User: The target is a glutathione S-transferase-like protein from Shewanella: MITLYGTPNTRSVRVLWALEETGIAYDYRKMDLKGGECRQAEYLAINPNGKVPALVDGDLTLLETNAICHYIAELGTDLLPNDIKARAKVRQWNDFALSELEVAPWMLLKNQLIYPSDERLAPEALRSTMVWESQRAQGILILALEHQDYLLPTGFSLADIHICVGLLMHFKTDLPLRPELLPYLKRCMSRPAIARLQAMGELPPLPL

The starting binder is a nanobody: EVQLVESGGGLVQAGGSLRLSCVASGITISGRVLAWYRQPPGNERDWVATILRESTSYADSVKGRFTVSRDNAKNTLYLQMNSLEPEDTATYYCWDWIGNIWGQGTLVTVSS

Predicted structure:
């Protein structure tokens, strides 16, 4: 039995999306971040970092969202192509999502909501740099999607989950989203797995 | 500290109207994704409406009767509820998607 420890409306949503796309049975433990539940001894025994998400499958405890999502995708049949070269492209896009696309909105969110107030950067200067980073990453995505519905020609994959979450984070930070990417985002967000996450309260229905 | 405070709930007769307010402090609501949810007595919290920039969406059960809007100058989110039915009885919450912040809720009771 897979147990997922997470919190609604966090980066852990991509793990829930992967689980729902694969149909793998799981037990979802919602953690009270504001109440300090992740700092309690019971949880620290599972994850010494005190963060979510965390996945437990028997004797395996797995941290880091991308590692967790990839593990889920390997257990299922719908998120990874069988071809090793196509799988390499999935890994390429997963890395791009985290290091190139998501860094901008994530840095803004951390600076606004997570860092101690005396560790925060001047918001306007940080925002200016993050807009530049985000626009460059989006340009690469626009080219990659010019003639196909998803990042892989074989169809929807784990790559699209990571990229779409990175794009959704742009709305969380009011970063400009290139209109050329809206049809792709709407296509991904229309999937049945998303409707289930919305019904679970993990993601609001968005008027895209 | 970020805080959302709902108000405007109360007892209303079926067919009546109410406007709920959600005043935000610690954040500026302009451009943010905000939503209304409601929790009927003894039930789970249900989505009601979302506002994303200038776009809005509504649960089927409230379409045409409820309108979500915001006033950036007052830093306030509104839910205008018309043609109220007893099934609309619930505690109504506003939610800031960015900060994952919920208000404490305001009770709406619709009597037949």
């Amino acid at each position: 039995m897979i147990t997922l420890y997470g919190t609604p409306n966090t980066r852990s949503v991509r793990v829930l999306w992967a689980l729902e796309e694969t149909g793998i049975a799981y037990d979802y433990r919602k953690m009270d971040l504001k109440g300090g539940e992740c700092r309690q001894a019971e949880y620290l025994a599972i994850n010494p970092n005190g963060k979510v998400p965390a996945l437990v499958d028997g004797d395996l405890t797995l941290l880091e969202t991308n590692a967790i999502c990839h593990y889920i995708a390997e257990l299922g049949t719908d998120l990874l192509p069988n071809d090793i070269k196509a799988r390499a492209k999935v890994r390429q896009w997963n890395d791009f999502a985290l290091s190139e696309l998501e860094v901008a909105p994530w840095m803004l969110l951390k600076n606004q909501l997570i860092y101690p107030s005396d560790e925060r950067l001047a918001p306007e200067a940080l925002r200016s740099t993050m807009v530049w980073e985000s626009q460059r990453a989006q340009g690469i995505l626009i080219l990659a999607l010019e003639h196909q519905d998803y990042l892989l020609p074989t169809g929807f994959s784990l790559a699209d989950i990571h990229i779409c979450v990175g794009l959704l984070m742009h709305f969380k930070t009011d970063l400009p989203l290139r209109p050329e990417l809206l049809p792709y985002l709407k296509r991904c967000m229309s999937r049945p797995a998303i409707a289930r996450l919305q019904a679970m309260g993990e993601l609001p229905p968005l008027p895209l | 500290e970020v805080q959302l405070v709902e108000s405007g709930g109360g007892l209303v007769q079926a067919g009546g109207s109410l406007r709920l307010s959600c005043v935000a402090s610690g954040i500026t609501i302009s451009g943010r994704v905000l939503a209304w949810y409601r929790q009927p007595p003894g039930n789970e919290r249900d989505w009601v409406a979302t506002i994303l920039r200038e776009s809005t969406s509504y649960a089927d059960s409230v379409k045409g009767r409820f309108t979500v809007s915001r006033d950036n100058a007052k830093n306030t989110l509104y839910l205008q509820m018309n043609s109220l039915e007893p099934e609309d009885t619930a505690t109504y919450y506003c939610w800031d998607w960015i900060g994952n912040i919920w208000g404490q809720g305001t009770l709406v009771t619709v009597s037949s």

Where do they meet?

Expert: The site combines the target's proline-rich tail (Pro204 to Pro207), a helix bearing Phe171 and Lys172, and loop residues Asp174 and Asn9. The nanobody's CDR2 lies against the tail, Phe171 and Asp174, while CDR3 reaches Asn9, Lys172 and the tail. Numbering is sequential along each chain, not by antibody convention. Every structure and outcome here reflects a computational prediction rather than an experiment.

User: What does threonine in place of the binder's Ser55 do?

Expert: It is predicted to be neutral. This CDR2 serine rests against target Pro207. Threonine keeps that contact and adds a hydrogen bond to the proline's backbone, but binder Trp95 loses touch with target Asn9, perhaps offsetting the gain. The template, meaning the best design so far, stays unchanged.

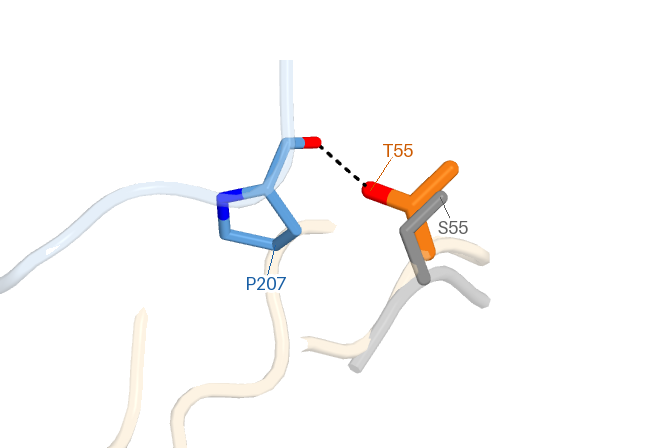
Threonine in place of Ser55 beside target Pro207, with the old side chain gray, the new one orange and target residues blue. Only one of the repeated predictions is pictured each time, with dashes for its possible hydrogen bonds; the text counts only contacts that most of the models share.

User: And valine in place of Arg53?

Expert: Predicted affinity falls. In CDR2, arginine lies against target Phe171 and forms a salt bridge with Asp174. The mutant cannot be placed reliably, but a short, uncharged valine could not make that bridge, a plausible cost.

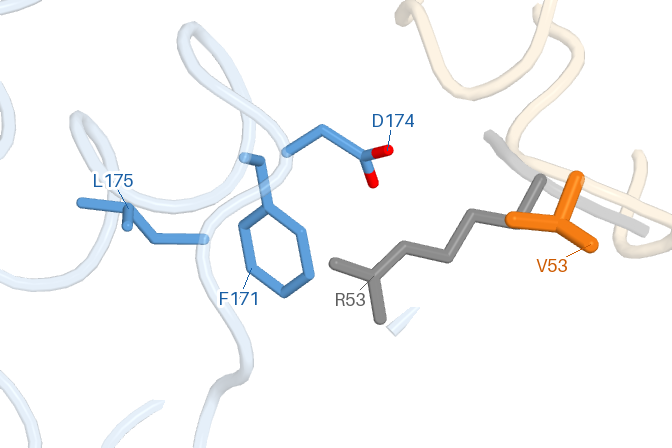
Valine in place of Arg53, overlaid on the template's pose near target Phe171 and Asp174.

User: What about leucine in place of Thr50, with arginine in place of Gly99?

Expert: The calculation disfavors the pair. Thr50 in CDR2 touches target Pro207 and hydrogen-bonds to the backbone of Pro205, which leucine's side chain cannot do. Gly99 in CDR3 only grazes target Leu113. The mutant's position is uncertain, and either change could be responsible.

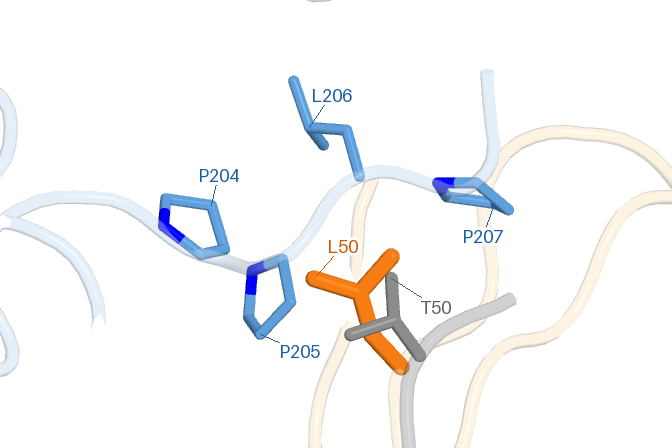
Leucine in place of Thr50, beside target Pro204 to Pro207.

User: Tryptophan in place of Ser55, and valine in place of Trp95?

Expert: Together they are predicted to be deleterious. Trp95 in CDR3 rests on target Asn9 and Pro204, and Ser55 on Pro207. No dependable structure emerges, so lost aromatic packing at 95 and crowding at 55 are only possibilities.

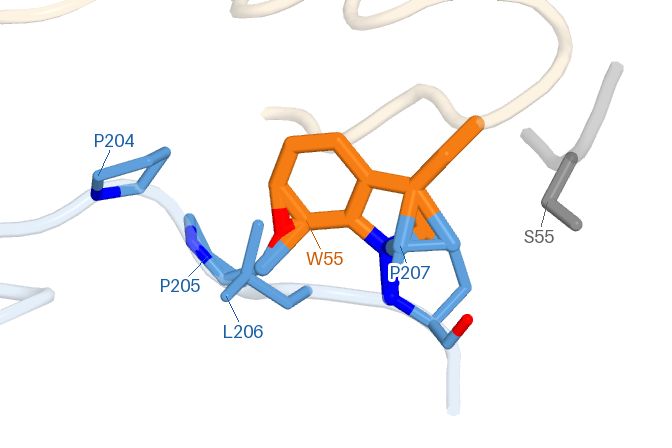
Tryptophan in place of Ser55, beside target Pro204 to Pro207.

User: How does leucine in place of Asn100 fare?

Expert: Predicted affinity hardly moves, and the template stays. Either side chain at this CDR3 position lies against target Asn9, although in the mutant the backbone of binder Trp97 loses its hydrogen bond to that residue.

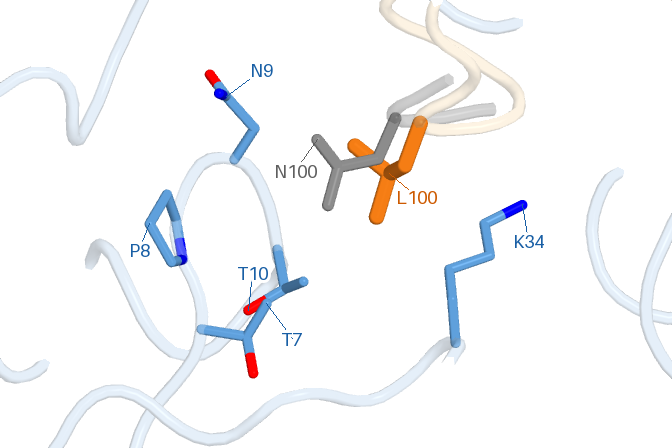
Leucine in place of Asn100, near target Asn9 and Lys34.

User: And glutamate in place of Asn100?

Expert: That is disfavored by the calculation. Asparagine touches target Asn9, but the glutamate mutant has no trustworthy placement, so the contacts offer no explanation.

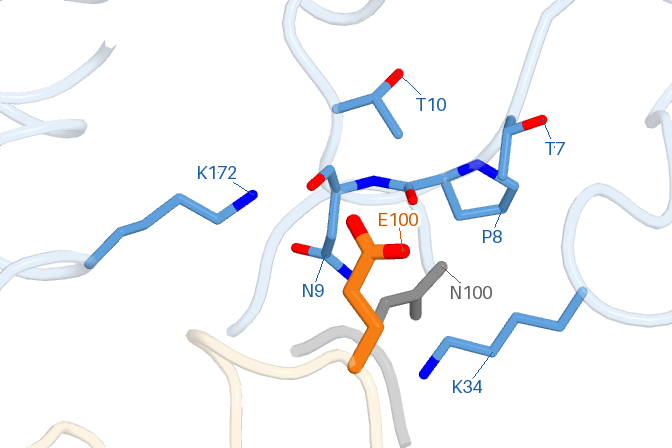
Glutamate in place of Asn100, near target Asn9, Lys34 and Lys172.

User: What about glycine in place of Ser55, plus aspartate in place of Trp95?

Expert: Predicted affinity falls sharply, and the binding geometry is unresolved. Glycine removes the side chain beside target Pro207, while aspartate puts a small, charged group where a broad ring meets Asn9 and Pro204. Both mutants lacking Trp95 fare poorly, which suggests the ring matters, though neither isolates it.

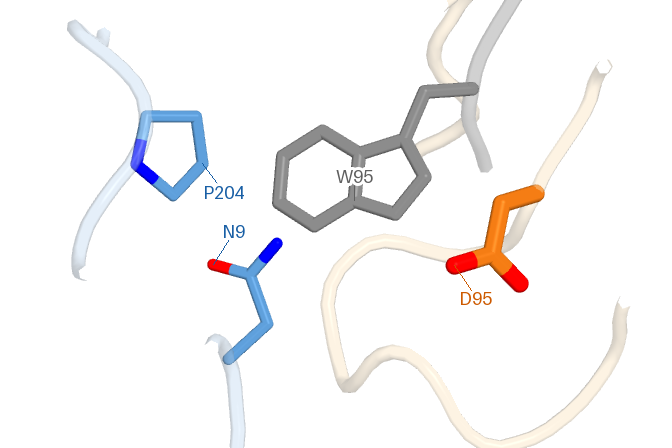
Aspartate in place of Trp95, beside target Asn9 and Pro204.

User: Phenylalanine in place of Leu52?

Expert: The change is predicted to be deleterious. This CDR2 leucine nestles among target Phe171, Leu206 and Pro207. Phenylalanine is also hydrophobic, but its larger, rigid ring may fit badly, though the mutant's structure is too uncertain to confirm that.

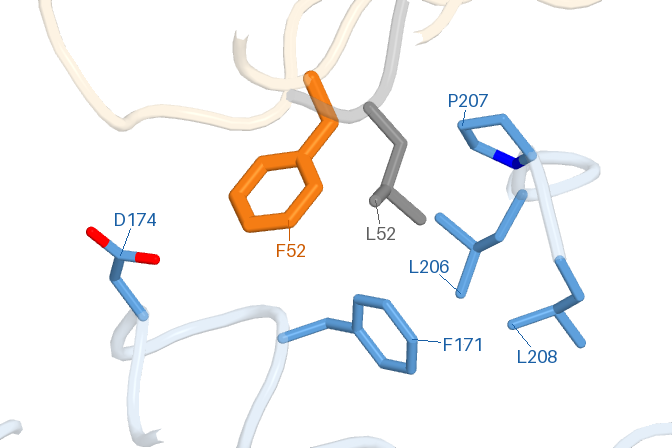
Phenylalanine in place of Leu52, among target Phe171, Leu206 and Pro207.

User: How about aspartate in place of Ser57, with leucine in place of Gly99?

Expert: Predicted affinity rises, and this mutant becomes the template. Position 57 in CDR2 still touches target Pro207, while leucine packs against the helix residue Leu113, which glycine scarcely reaches. Binder Arg53 also gains a hydrogen bond to the backbone of target His170. The hydrophobic contact may help, but the two changes cannot be credited separately.

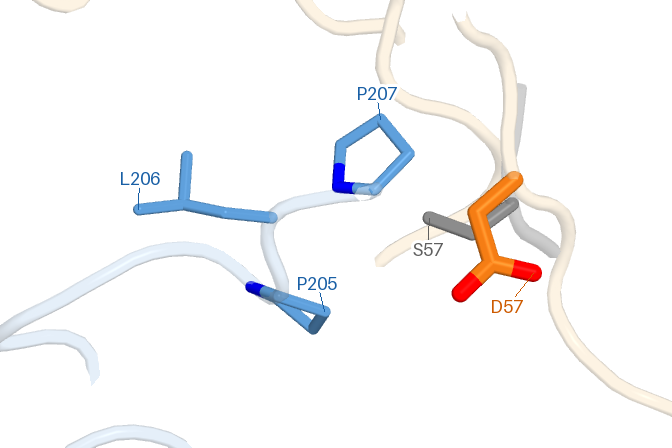
Aspartate in place of Ser57, beside target Pro205 to Pro207.

User: Isoleucine in place of Leu52, together with valine in place of Arg53?

Expert: The calculation strongly disfavors this mutant and cannot settle where it sits. In the template, Leu52 contacts target Phe171, Leu206 and Pro207, while Arg53 leans on Phe171 and bonds to the backbones of His170 and Leu175. Valine cannot supply those hydrogen bonds, and isoleucine's different branching may disturb the packing.

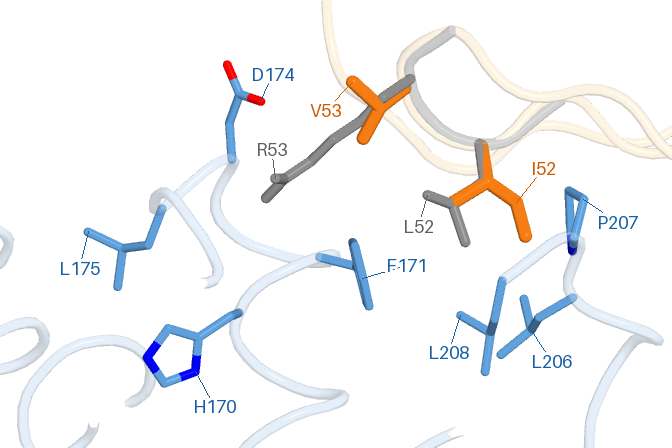
Isoleucine in place of Leu52 and valine in place of Arg53, overlaid on the template's pose near target Phe171, Asp174 and Pro207.

User: What does phenylalanine in place of Leu99 do?

Expert: It is predicted to be deleterious. The ring keeps leucine's contact with target Leu113 and also reaches Gln112, so the contacts do not explain the loss. Touching more of the target need not improve a design.

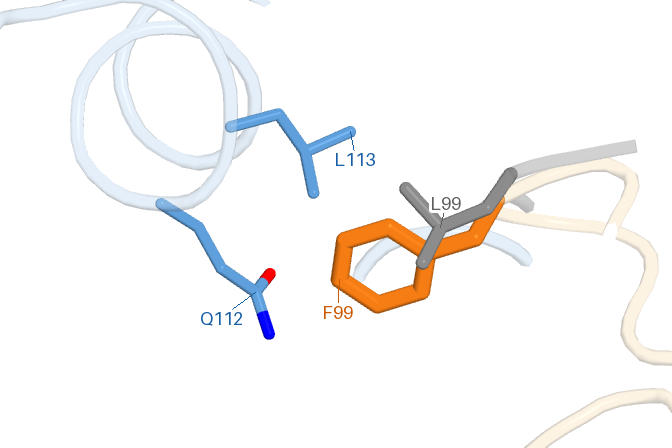
Phenylalanine in place of Leu99, beside target Gln112 and Leu113.

User: Alanine in place of Thr56?

Expert: Predicted affinity falls steeply, with no reliable arrangement for the complex. This CDR2 threonine only brushes target Pro207, too little to account for the drop. It might instead support the shape of CDR2, since threonine suits an extended backbone.

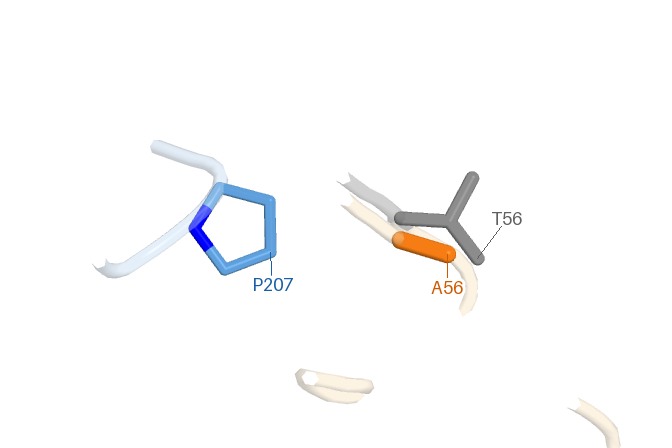
Alanine in place of Thr56, near target Pro207.

User: And leucine in place of Ile98?

Expert: The change is predicted to be beneficial and enters the template. Isoleucine in CDR3 touches target Lys172. Leucine keeps that and adds Leu109, although binder Arg53 loses its bond to target His170. Branching farther from the backbone may let the side chain reach more hydrophobic surface.

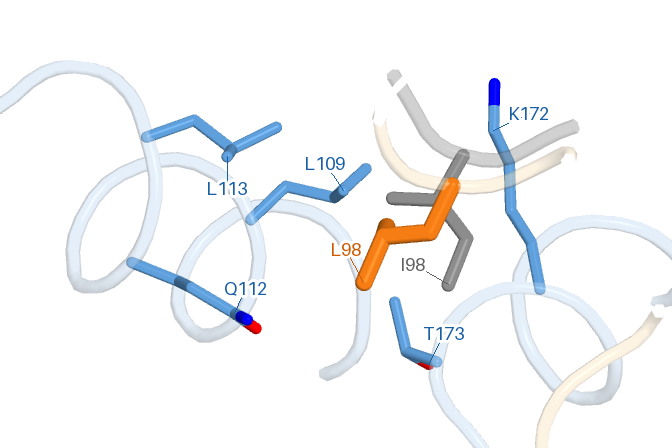
Leucine in place of Ile98, near target Leu109, Leu113 and Lys172.

User: Histidine in place of Arg53, with glutamine in place of Asn100?

Expert: The pair is strongly disfavored by the calculation. In the template, Arg53 engages target Phe171, Asp174 and the Leu175 backbone, and Asn100 touches Asn9. Histidine is shorter and mostly uncharged, so it probably cannot stand in for arginine. The mutant's contacts are uncertain, however, and glutamine may contribute.

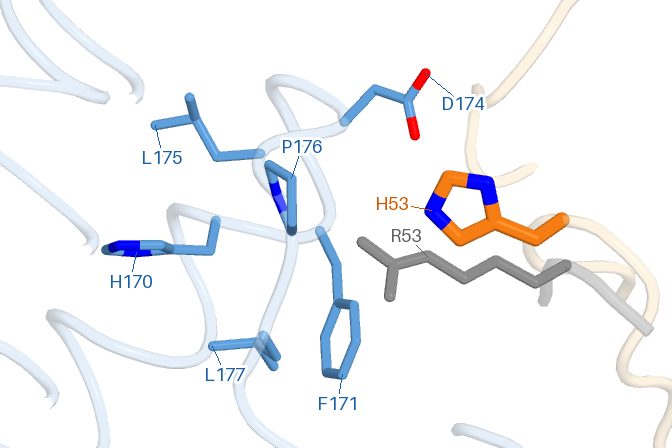
Histidine in place of Arg53, near target Phe171, Asp174 and Leu175.

User: What about alanine in place of Asp57?

Expert: The calculation favors it, so it is carried forward. Both residues rest against target Pro207, and no new contact explains the gain. A methyl group may simply suit the nonpolar proline ring better than a carboxylate, which prefers water.

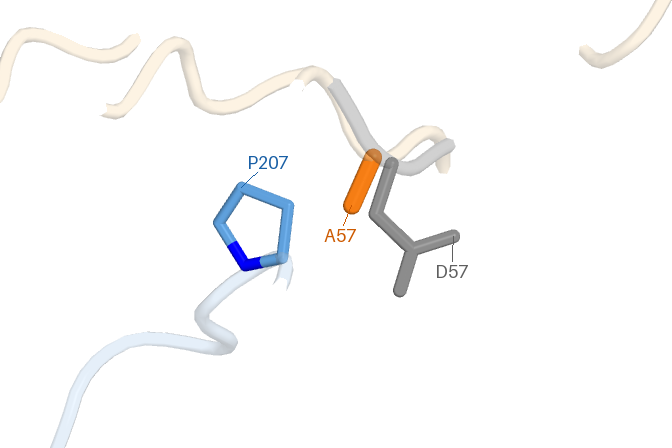
Alanine in place of Asp57, beside target Pro207.

User: Serine in place of Leu99, and aspartate in place of Asn100?

Expert: Predicted affinity rises, and both join the template. Serine keeps the contact with target Leu113. Whereas Asn100 now only skims target Asn9 and Lys34, aspartate hydrogen-bonds to Asn9 and, through its own backbone, to Lys34. These bonds may outweigh binder Leu52 losing contact with target Leu206, though neither change is tested alone.

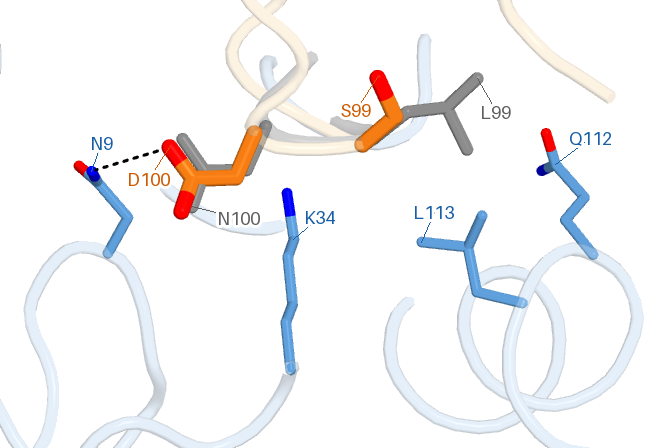
Serine in place of Leu99 and aspartate in place of Asn100, near target Asn9, Lys34 and Leu113.

User: Glutamine in place of Asp100?

Expert: This is predicted to be neutral, so aspartate stays. Its bonds to target Asn9 and Lys34 give way to glutamine lying against Asn9 and bonding to that residue's backbone. A negative charge therefore seems dispensable here.

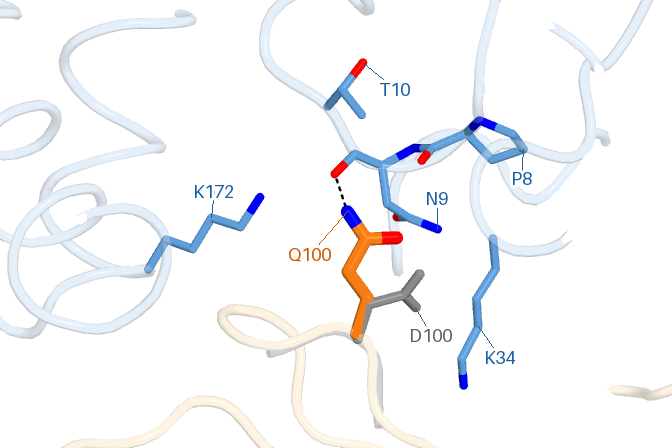
Glutamine in place of Asp100, near target Asn9 and Lys34.

User: And aspartate in place of both Ser55 and Leu98?

Expert: That is predicted to be highly deleterious. Position 55 still touches target Pro207, but position 98 loses Leu109 and Leu113, keeping only Lys172. A charge beside those leucines is a likely cost, despite the nearby lysine, although Asp55 may share the blame.

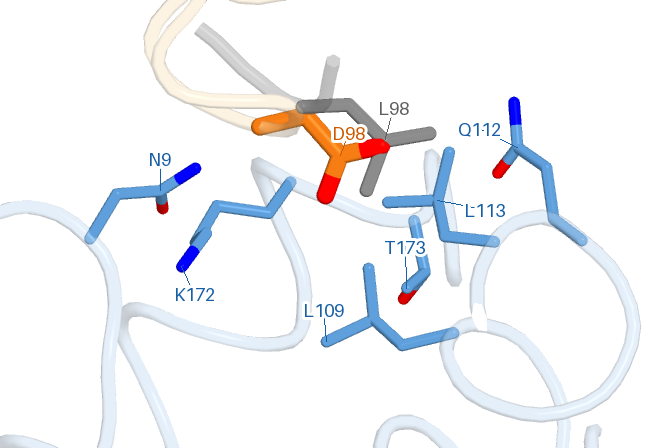
Aspartate in place of Leu98, near target Leu109, Leu113 and Lys172.

User: Which design comes out best overall?

Expert: It has alanine in place of Ser57, leucine in place of Ile98, serine in place of Gly99 and aspartate in place of Asn100. The calculation favors it far above the start and models its interface with confidence. Its sequence is: EVQLVESGGGLVQAGGSLRLSCVASGITISGRVLAWYRQPPGNERDWVATILRESTAYADSVKGRFTVSRDNAKNTLYLQMNSLEPEDTATYYCWDWLSDIWGQGTLVTVSS

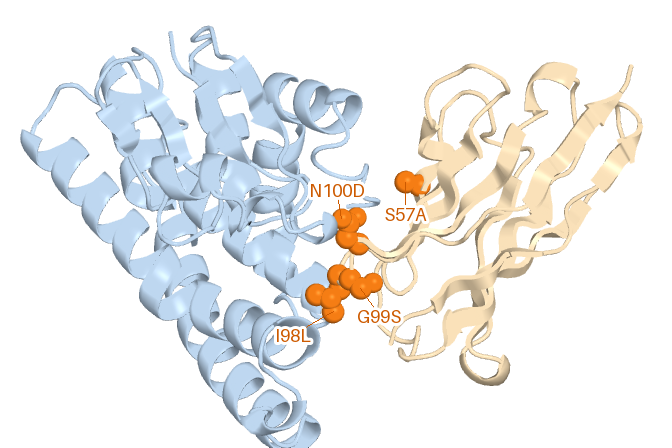
The final complex, with the target pale blue, the binder pale orange and side chains that differ from the start as orange spheres.

User: What does this target want from a binder?

Expert: The predictions favor nonpolar packing along the target's tail, from framework Trp47 and from Leu52, Ala57, Trp95 and Trp97, with Thr50 bonding to the tail's backbone. Trp47 and Trp97 are never varied, so their roles rest on modelled contacts alone. The calculation also favors arginine at 53 to span target Phe171 and Asp174, and leucine at 98 against Leu109, Leu113 and Lys172. Alongside Ser99, either aspartate or glutamine at 100 serves to bond with target Asn9.

The predictions argue against shortening Arg53, phenylalanine at 52 or 99, alanine at 56 and glutamate at 100. Replacing Thr50 or Trp95, or putting aspartate at 98, also looks unfavorable, though that evidence comes only from paired changes.